The starting design was an 87-residue minibinder, modelled against a GNAT-family acetyltransferase from Propionibacteriales.

Target sequence: MPWIEVHPAGPENEHALATLENAAWALELRARPRTGVDEPFFGPHRQPGDVLVAVEEPDGVILGHVDLDRQFTAPSNAHVLRLLNLLVSPAARGQGIGAKLLAAAVEEARVRGARKVEVRALATNATAVDLYTRAGFAEEARFHHEFALPDGRLVDDVWFARWIG

Starting binder sequence: MDELDDKRMEKVLKRLSKAFPDFPDSTLDDLEEIDEDDRFVFQFKKDGEIELEVWDDDDGGLTIRFVDKKTGHYYMFWFSEDDEDEL

Here is the predicted structure of the unmutated complex.
């Protein structure tokens, strides 16, 4: 009987996560080019502990991930945690995986002492916008025509935030 | 805890024991409740560095989080009412 869990990634997840990002890439959802399955997923700015994975057990199938921002943050900004690259496998859509990842990320932010959680989405990513709104995030800023997609279209970048304490 | 709450918790412990080889095979007697605000918070009597948080989610199921504070390992799970009926 399969179940879903969310937990921090380990170094052994690198290839599976790179494969997932390659497979789930979509022009209207991302402003960056598709990455290769053999490109490094982890690096100095994305360590395994900064990535939460949704996994279907017992088979160990990675269904999605979300990254926690470990930027060089000034002490005055230390109360803010940013979520990046929330991604759900196309094969796992409709199972609430995005909501589970977001819920787990908010709990991790609380544990890390954050008082505010931020997340960004291209305005064209209606699924992400709906997900964040339903999870109690509110739009704080919209930067018009902030990104050019690979096909040349200019799209808005939307920032959402939720106060958690 | 009433008998219904105890039965739900026994199902949670059984599922955790199956899902995680390092999670001790446990019963309610192995737990001590240490907080009851928005969530039920338990710790293991033998190892107080392992905590279990349990709360209701909006969809009628349970959200469970456990943490091993010694290693930093933690996991979140979701049990639906359908899943509980099958245990």
């Amino acid at each position: 009987m399969p179940w879903i869990e969310v937990h921090p990634a380990g170094p052994e997840n690198e290839h599976a996560l790179a494969t997932l990002e390659n497979a789930a890439w979509a022009l209207e959802l991302r402003a960056r080019p598709r990455t290769g399955v053999d490109e490094p997923f982890f690096g100095p700015h994305r360590q395994p502990g900064d990535v939460l994975v949704a996994v279907e057990e017992p088979d160990g199938v990675i269904l999605g991930h979300v990254d926690l921002d470990r930027q060089f943050t000034a002490p005055s900004n230390a109360h803010v945690l940013r979520l990046l690259n929330l991604l759900v496998s196309p094969a796992a859509r409709g199972q609430g995986i995005g909501a589970k990842l977001l819920a787990a990320a908010v709990e991790e932010a609380r544990v890390r002492g954050a008082r505010k959680v931020e997340v960004r989405a291209l305005a064209t990513n209606a699924t992400a916008v709906d997900l964040y709104t339903r999870a109690g995030f509110a739009e704080e800023a919209r930067f018009h025509h902030e990104f050019a997609l690979p096909d040349g279209r200019l799209v808005d970048d939307v920032w959402f935030a939720r106060w958690i304490g | 805890m009433d008998e219904l709450d105890d039965k739900r918790m026994e199902k949670v412990l059984k599922r955790l024991s199956k899902a995680f080889p390092d999670f001790p095979d446990s019963t309610l007697d192995d737990l001590e409740e240490i907080d009851e605000d928005d969530r039920f918070v338990f710790q293991f009597k033998k190892d107080g560095e392992i905590e279990l948080e349990v709360w209701d989610d909006d969809d009628g199921g349970l959200t469970i989080r456990f943490v091993d504070k010694k290693t930093g390992h933690y996991y979140m799970f979701w049990f639906s009412e359908d899943d509980e009926d099958e245990l």

The binder lay with its fifth strand along a strand of the target, Met76 making a backbone hydrogen bond to the target's Val6. On one side, binder residues Ala19, Phe20, Tyr75 and Phe77 covered the target's Trp3, Glu5 and His7. On the other, Met76 and Trp78 reached a target helix at Lys100, Ala104 and Glu107, and the binder's Arg39 formed a salt bridge with Glu107. All structures here, and every gain, loss or tie, came from computation rather than measurement.

Step 1 combined R39E, Y75W and M76S, and ranked worse than the starting design. No reliable pose emerged. The mutations put a negative charge where Arg39 had paired with the target's Glu107, enlarged the ring lying on its Glu5 and His7, and removed the methionine side chain from its Ala104. Any of these could have hurt, and the start remained the baseline.

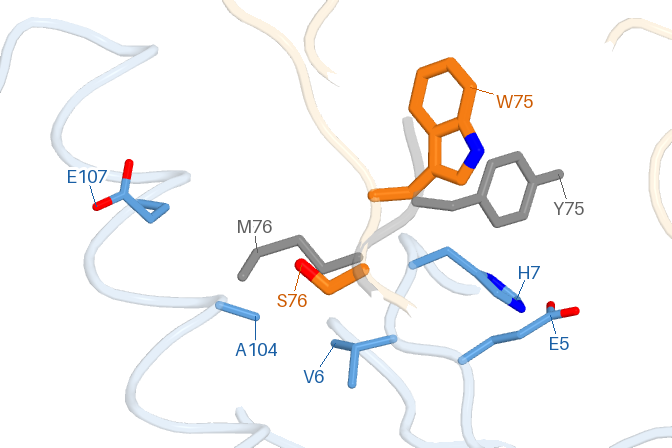
M76S and Y75W near target residues Glu5, Val6, His7, Ala104 and Glu107, with old side chains gray, new ones orange and the target's residues blue. Here and below, any dashes link polar atoms that lie close in one sampled model; the text counts only contacts that most of the models share.

Step 2 introduced Y74M, Y75R and F77A, and predicted binding was stronger. Tyr74 had touched the target's Pro8 and hydrogen-bonded to Glu108, whereas the flexible methionine settled along the helix, against Ala104, Glu107, Glu108 and Val111. Arg75 kept contact with the target's His7, while Ala77 gave up most of the packing on Trp3. The binder's Trp78 gained a backbone hydrogen bond to the target's Ile4, extending the strand pairing, and Arg65 replaced Arg39 as the partner of Glu107. All three mutations entered the baseline, with their individual contributions unresolved.

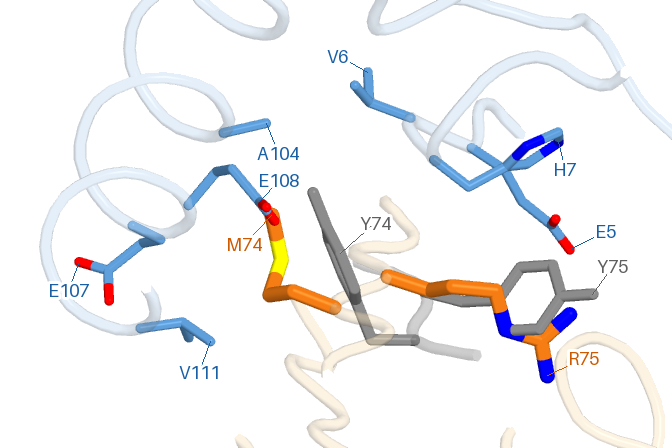
Y74M and Y75R with the target's Glu5, Val6, His7, Ala104, Glu107, Glu108 and Val111.

With R75Y, F79Y and D83N, step 3 came out far behind in the prediction. It yielded no dependable complex to inspect. In the baseline, Arg75 had rested on the target's His7 and Phe79 on its Trp3, while Asp83 had no lasting contact. Losing a positive charge near the target's Glu5, or adding a hydroxyl beside Trp3, seemed the likelier causes.

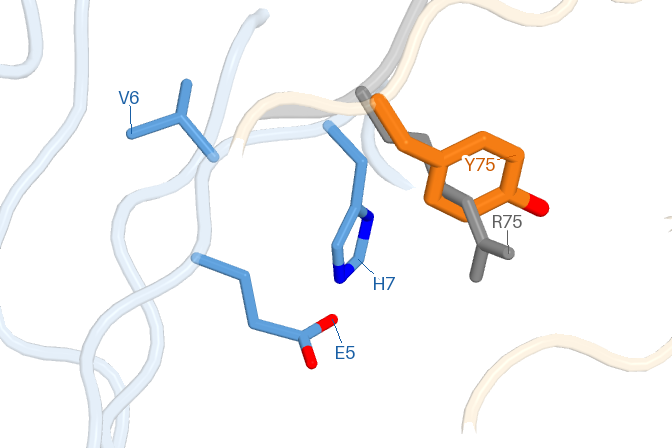
R75Y beside the target's Glu5, Val6 and His7.

Step 4 tried R65Y, V67A and R75E, which ranked far worse. The variant could not be placed with confidence. It lacked the arginine that had bridged to the target's Glu107, had less side chain to cover Val111, and carried an acid at position 75, near the target's Glu5. Such a shift toward negative charge plausibly suited this glutamate-rich surface poorly.

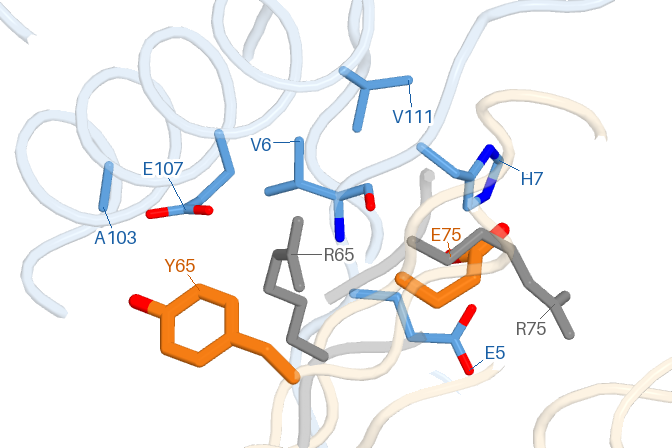
R75E and R65Y, with the variant laid onto the earlier design's pose, near the target's Glu5, Val6, His7, Ala103, Glu107 and Val111.

The A77V and F79E variant of step 5 was expected to be a weaker binder. Val77 reached the target's Trp3, which the alanine had only grazed, but Glu79 lost the contact that phenylalanine had made with the same ring. A carboxylate is a poor substitute for an aromatic face, and that loss may have outweighed the gains, which included the binder's Arg15 on Trp3 and a renewed bridge from Arg39 to the target's Glu107.

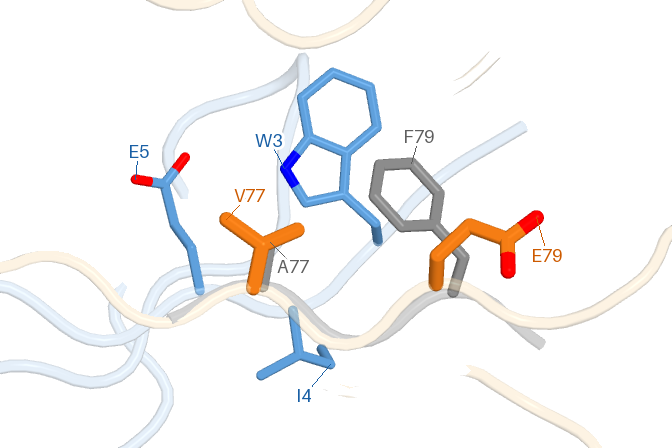
A77V and F79E alongside the target's Trp3, Ile4 and Glu5.

In step 6, D83P and D85A in the binder's tail weakened predicted binding. Position 83 had no persistent contact before or after, and Ala85 lost the aspartate's contact with the target's Met1. This small change explained little, although proline might also have restricted the tail's shape. The step 2 design stayed as the baseline.

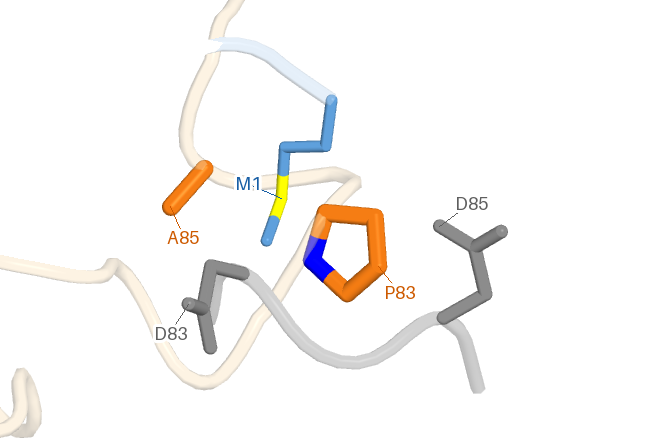
D85A and D83P near the target's Met1, with the old binder laid onto the new pose.

Step 7 brought together M74E, F79Y and D82E, and came out behind in the prediction. Glu74 exchanged the methionine's broad contact with the target helix for a position close to the like-charged Glu108. Tyr79 no longer held the target's Trp3, though the binder's Arg15 and Leu16 moved against it, and Glu82 lost a faint contact with Met1. The backbone bond to the target's Ile4 and the Arg65 salt bridge also disappeared, so the disruption spread beyond the mutated sites.

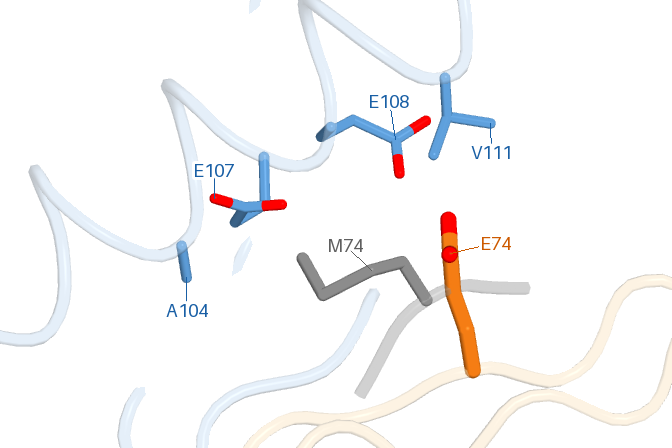
M74E facing the target's Ala104, Glu107, Glu108 and Val111.

For step 8 the mutations were F20R, R65L and L87F, and the design ranked better. Phe20 had been out of steady contact in the baseline, but arginine there formed salt bridges with the target's Glu5 and Glu57, and both hydrogen-bonded to and lay against His7. Leu65 kept the packing on the target's Glu107 while the binder's Arg39 resumed the salt bridge. Residue 87 stayed clear of the target. Arg20 looked the most likely source of the gain, though it was not tested alone, and all three mutations were carried forward.

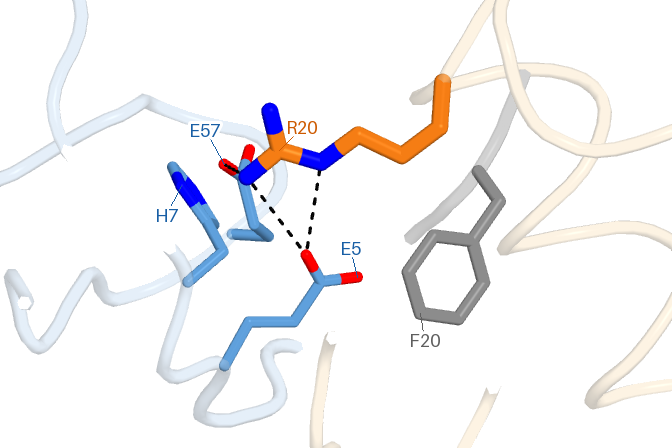
F20R with the target's Glu5, His7 and Glu57, the old binder laid onto the new pose.

Predicted binding was far weaker in step 9, which made L65R, A77W and F79I. No convincing pose was found. Arginine at 65 had been accommodated earlier, which directed suspicion toward the other two mutations. Tryptophan may have crowded the space where Ala77 met the target's Glu5, and isoleucine removed the aromatic partner of its Trp3.

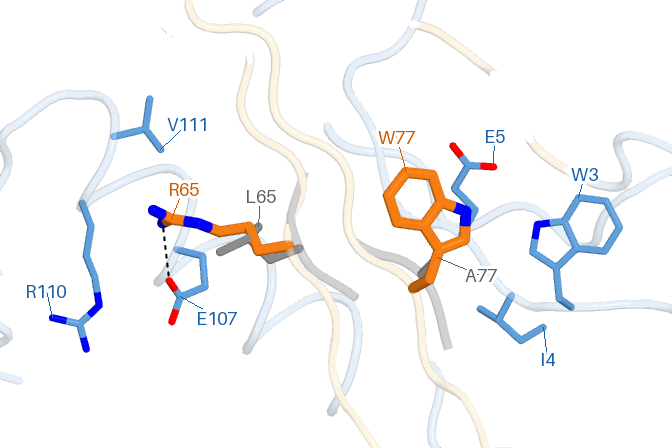
A77W and L65R with the target's Trp3, Ile4, Glu5, Glu107, Arg110 and Val111.

Step 10 tested R39H, L65F and G72S, and fell far behind in the prediction. Without a trustworthy pose, only the old contacts offered clues. Histidine, shorter and mostly neutral, was unlikely to preserve the bridge from Arg39 to the target's Glu107, and a rigid ring replaced the leucine against that same glutamate. Gly72 had merely brushed the target's Val111.

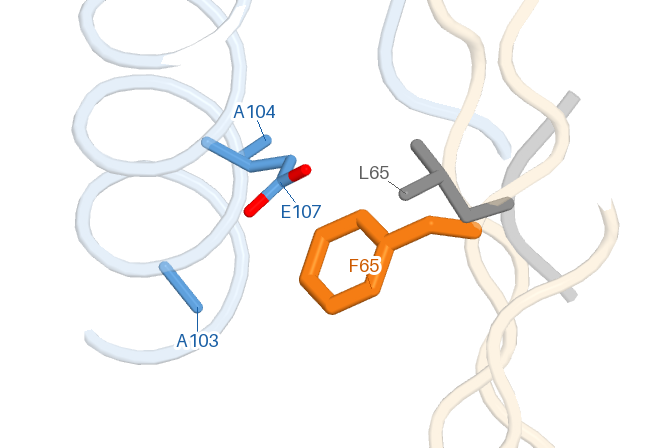
L65F near the target's Ala103, Ala104 and Glu107.

Step 11 paired R75Y with D82S and D85S, giving a design expected to be a much weaker binder. Tyr75 hydrogen-bonded to and packed against the target's Glu5, in place of the arginine's contact with His7. Meanwhile the binder's Met74 slipped off the target's Val111, and Ala77 off Glu5. The tail aspartates had scarcely touched the target's Met1. Together with step 3, this suggested that arginine suited the evolved interface better than tyrosine, even when tyrosine found a hydrogen bond.

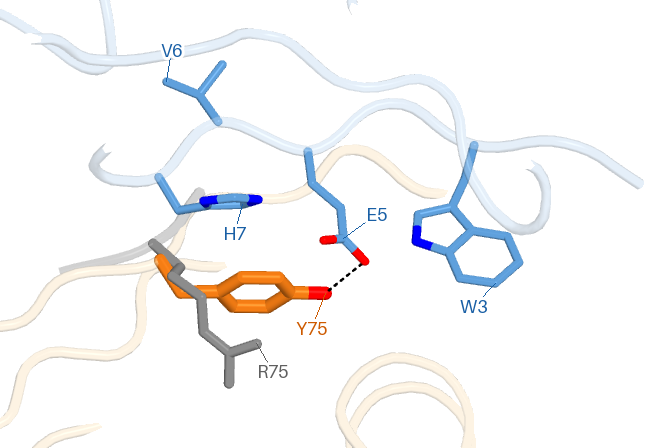
R75Y among the target's Trp3, Glu5, Val6 and His7.

L65V, M74K and D85E made up step 12, which ranked far worse. The binder's placement was uncertain. Valine shortened the side chain that had lain on the target's Glu107, and lysine put a charge where methionine had covered Ala104, Glu108 and Val111. Read alongside step 7, this hinted that position 74 needed a nonpolar side chain despite the nearby acids. Position 85 had been only marginally involved.

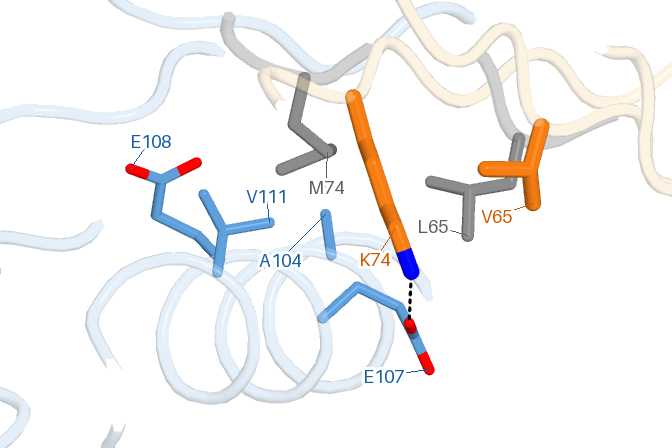
M74K and L65V by the target's Ala104, Glu107, Glu108 and Val111.

Step 13, with R20L and G72L, gave weaker predicted binding. Leu20 retained none of the arginine's interactions with the target's Glu5, His7 and Glu57. Leu72 did reach the target's Val111, but the binder's Met74 lost its hold there, and the Arg39 salt bridge and the Arg15 contact with Trp3 also went. The added nonpolar contact apparently could not offset these losses.

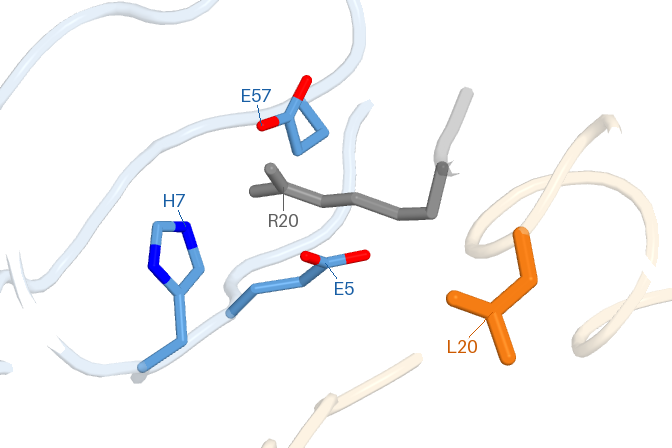
R20L near the target's Glu5, His7 and Glu57.

R15K and A19R, in step 14, left predicted binding about the same. Lys15 lay against the target's Trp3 as arginine had, while Arg19 gave up the alanine's contact with that ring and just skimmed Pro58. The binder's Trp78 gained contact with the target's Glu5, but Arg20 let go of His7. The changes seemed to balance, and the step 8 baseline was kept.

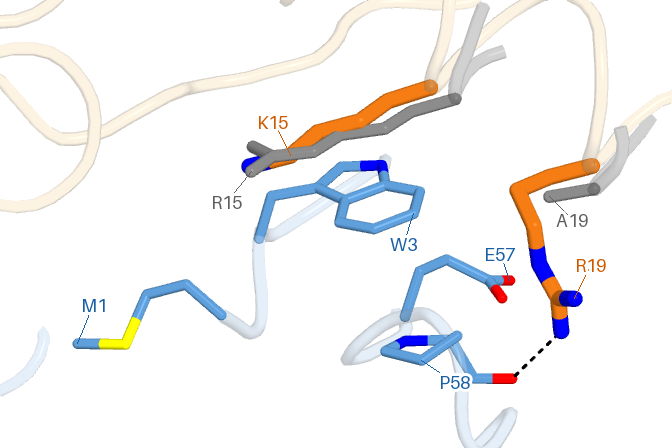
R15K and A19R with the target's Met1, Trp3, Glu57 and Pro58.

Step 15 replaced two glycines, through G61N and G72K, and came out ahead in the prediction. Lys72 packed against the target's Val111, presumably using the hydrocarbon portion of its side chain, where glycine had offered almost nothing. Asn61 came lightly into contact with the target's Lys100, and the binder's Trp78 picked up Glu5. Unlike in step 13, position 72 was filled with Arg20 still present. Both mutations joined the baseline.

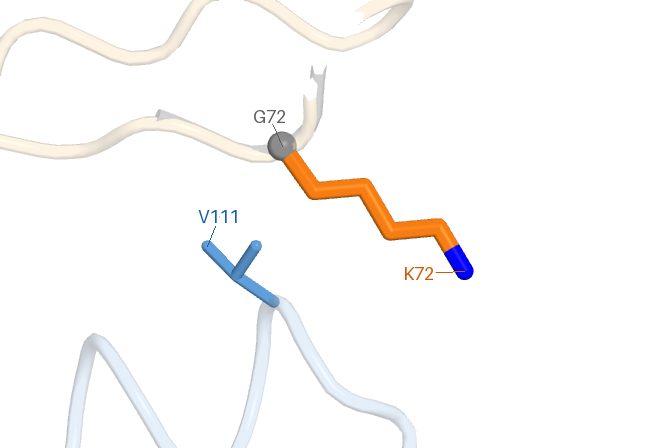
G72K beside the target's Val111.

Step 16 applied R20F, D82S and D83S, and the result was expected to be a weaker binder. Phe20 made no steady contact, forfeiting the salt bridges to the target's Glu5 and Glu57 and the hydrogen bond to His7. The serines dropped the tail's contacts with the target's Met1, and the binder's Met76 and Trp78 lost contact with Ala103 and Glu5 respectively. As with leucine, a nonpolar residue at 20 seemed to find no partner in this polar patch.

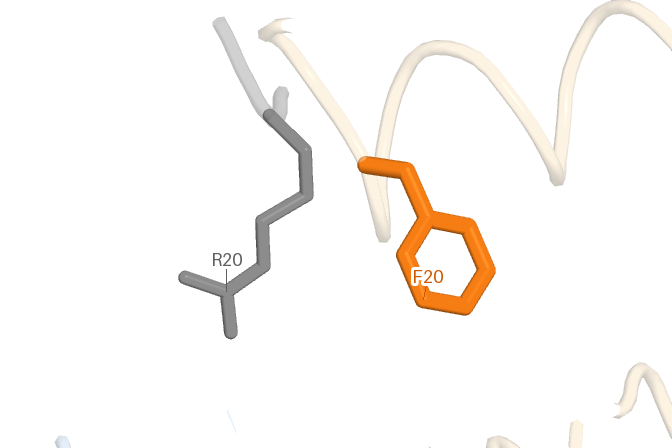
R20F, with the old binder laid onto the new pose and no target residue close enough to be drawn.

In step 17, R15H and E53H produced stronger predicted binding. His15 left the target's Trp3 and only grazed Glu5, while position 53 had no steady contact as either residue. The clearest change was indirect: the binder's Lys18 formed salt bridges with the target's Glu5 and Glu57, as Arg20 released Glu5 and Ala19 left Trp3. Removing Glu53 may also have eased repulsion from the acidic surface, but the contacts did not establish which mutation helped. Both were kept.

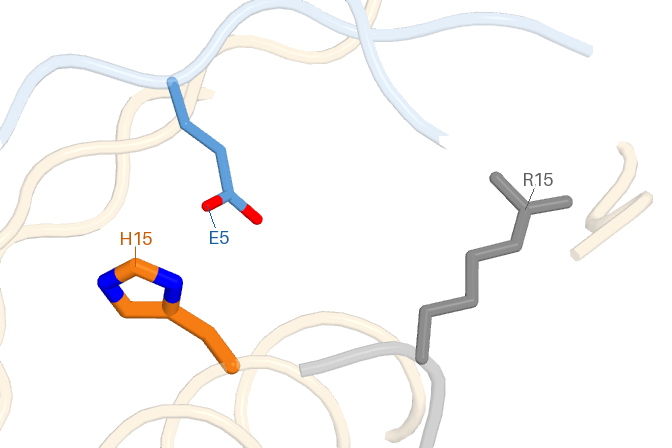
R15H near the target's Glu5, with the old binder laid onto the new pose.

The step 17 design was the best overall, ranking far better than the start, with a confidently predicted interface. It carried R15H, F20R, E53H, G61N, R65L, G72K, Y74M, Y75R, F77A and L87F.

Final binder sequence: MDELDDKRMEKVLKHLSKARPDFPDSTLDDLEEIDEDDRFVFQFKKDGEIELHVWDDDDGNLTILFVDKKTKHMRMAWFSEDDEDEF

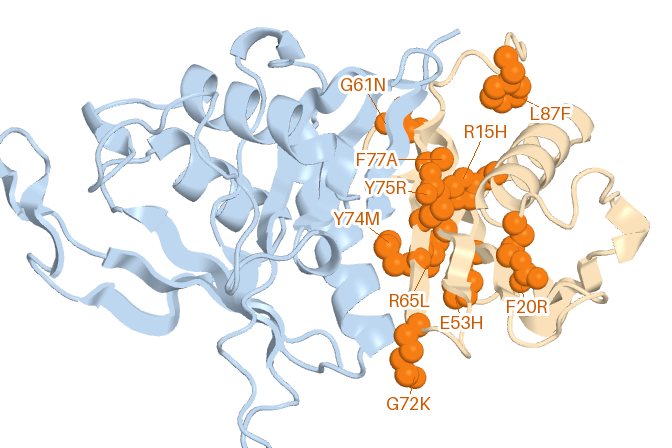
The whole final complex, with the target pale blue, the binder pale orange and side chains that differ from the start shown as orange spheres.

For this target, the predictions favored a paired strand at the center, with binder residues Met76 and Trp78 making backbone hydrogen bonds to the target's Val6 and Ile4 and their side chains reaching its helix. They favored phenylalanine at binder position 79 against the target's Trp3, and a small residue at 77. The helix face around the target's Ala104, Glu107 and Val111 was best covered by aliphatic surface, supplied by the binder's Leu65, Val67 and Met74 and the stem of Lys72.

Around this core, the predictions favored positive side chains facing the target's acids: Arg39 for Glu107, Arg75 for Glu5, and Lys18, or Arg20 in earlier designs, for Glu5 and Glu57. They disfavored designs with acids at binder positions 39, 74, 75 or 79, lysine at 74, nonpolar replacements for Arg20, or bulky rings at 65, 75 or 77. Because mutations always came in groups, these preferences were inferences from combinations rather than isolated effects.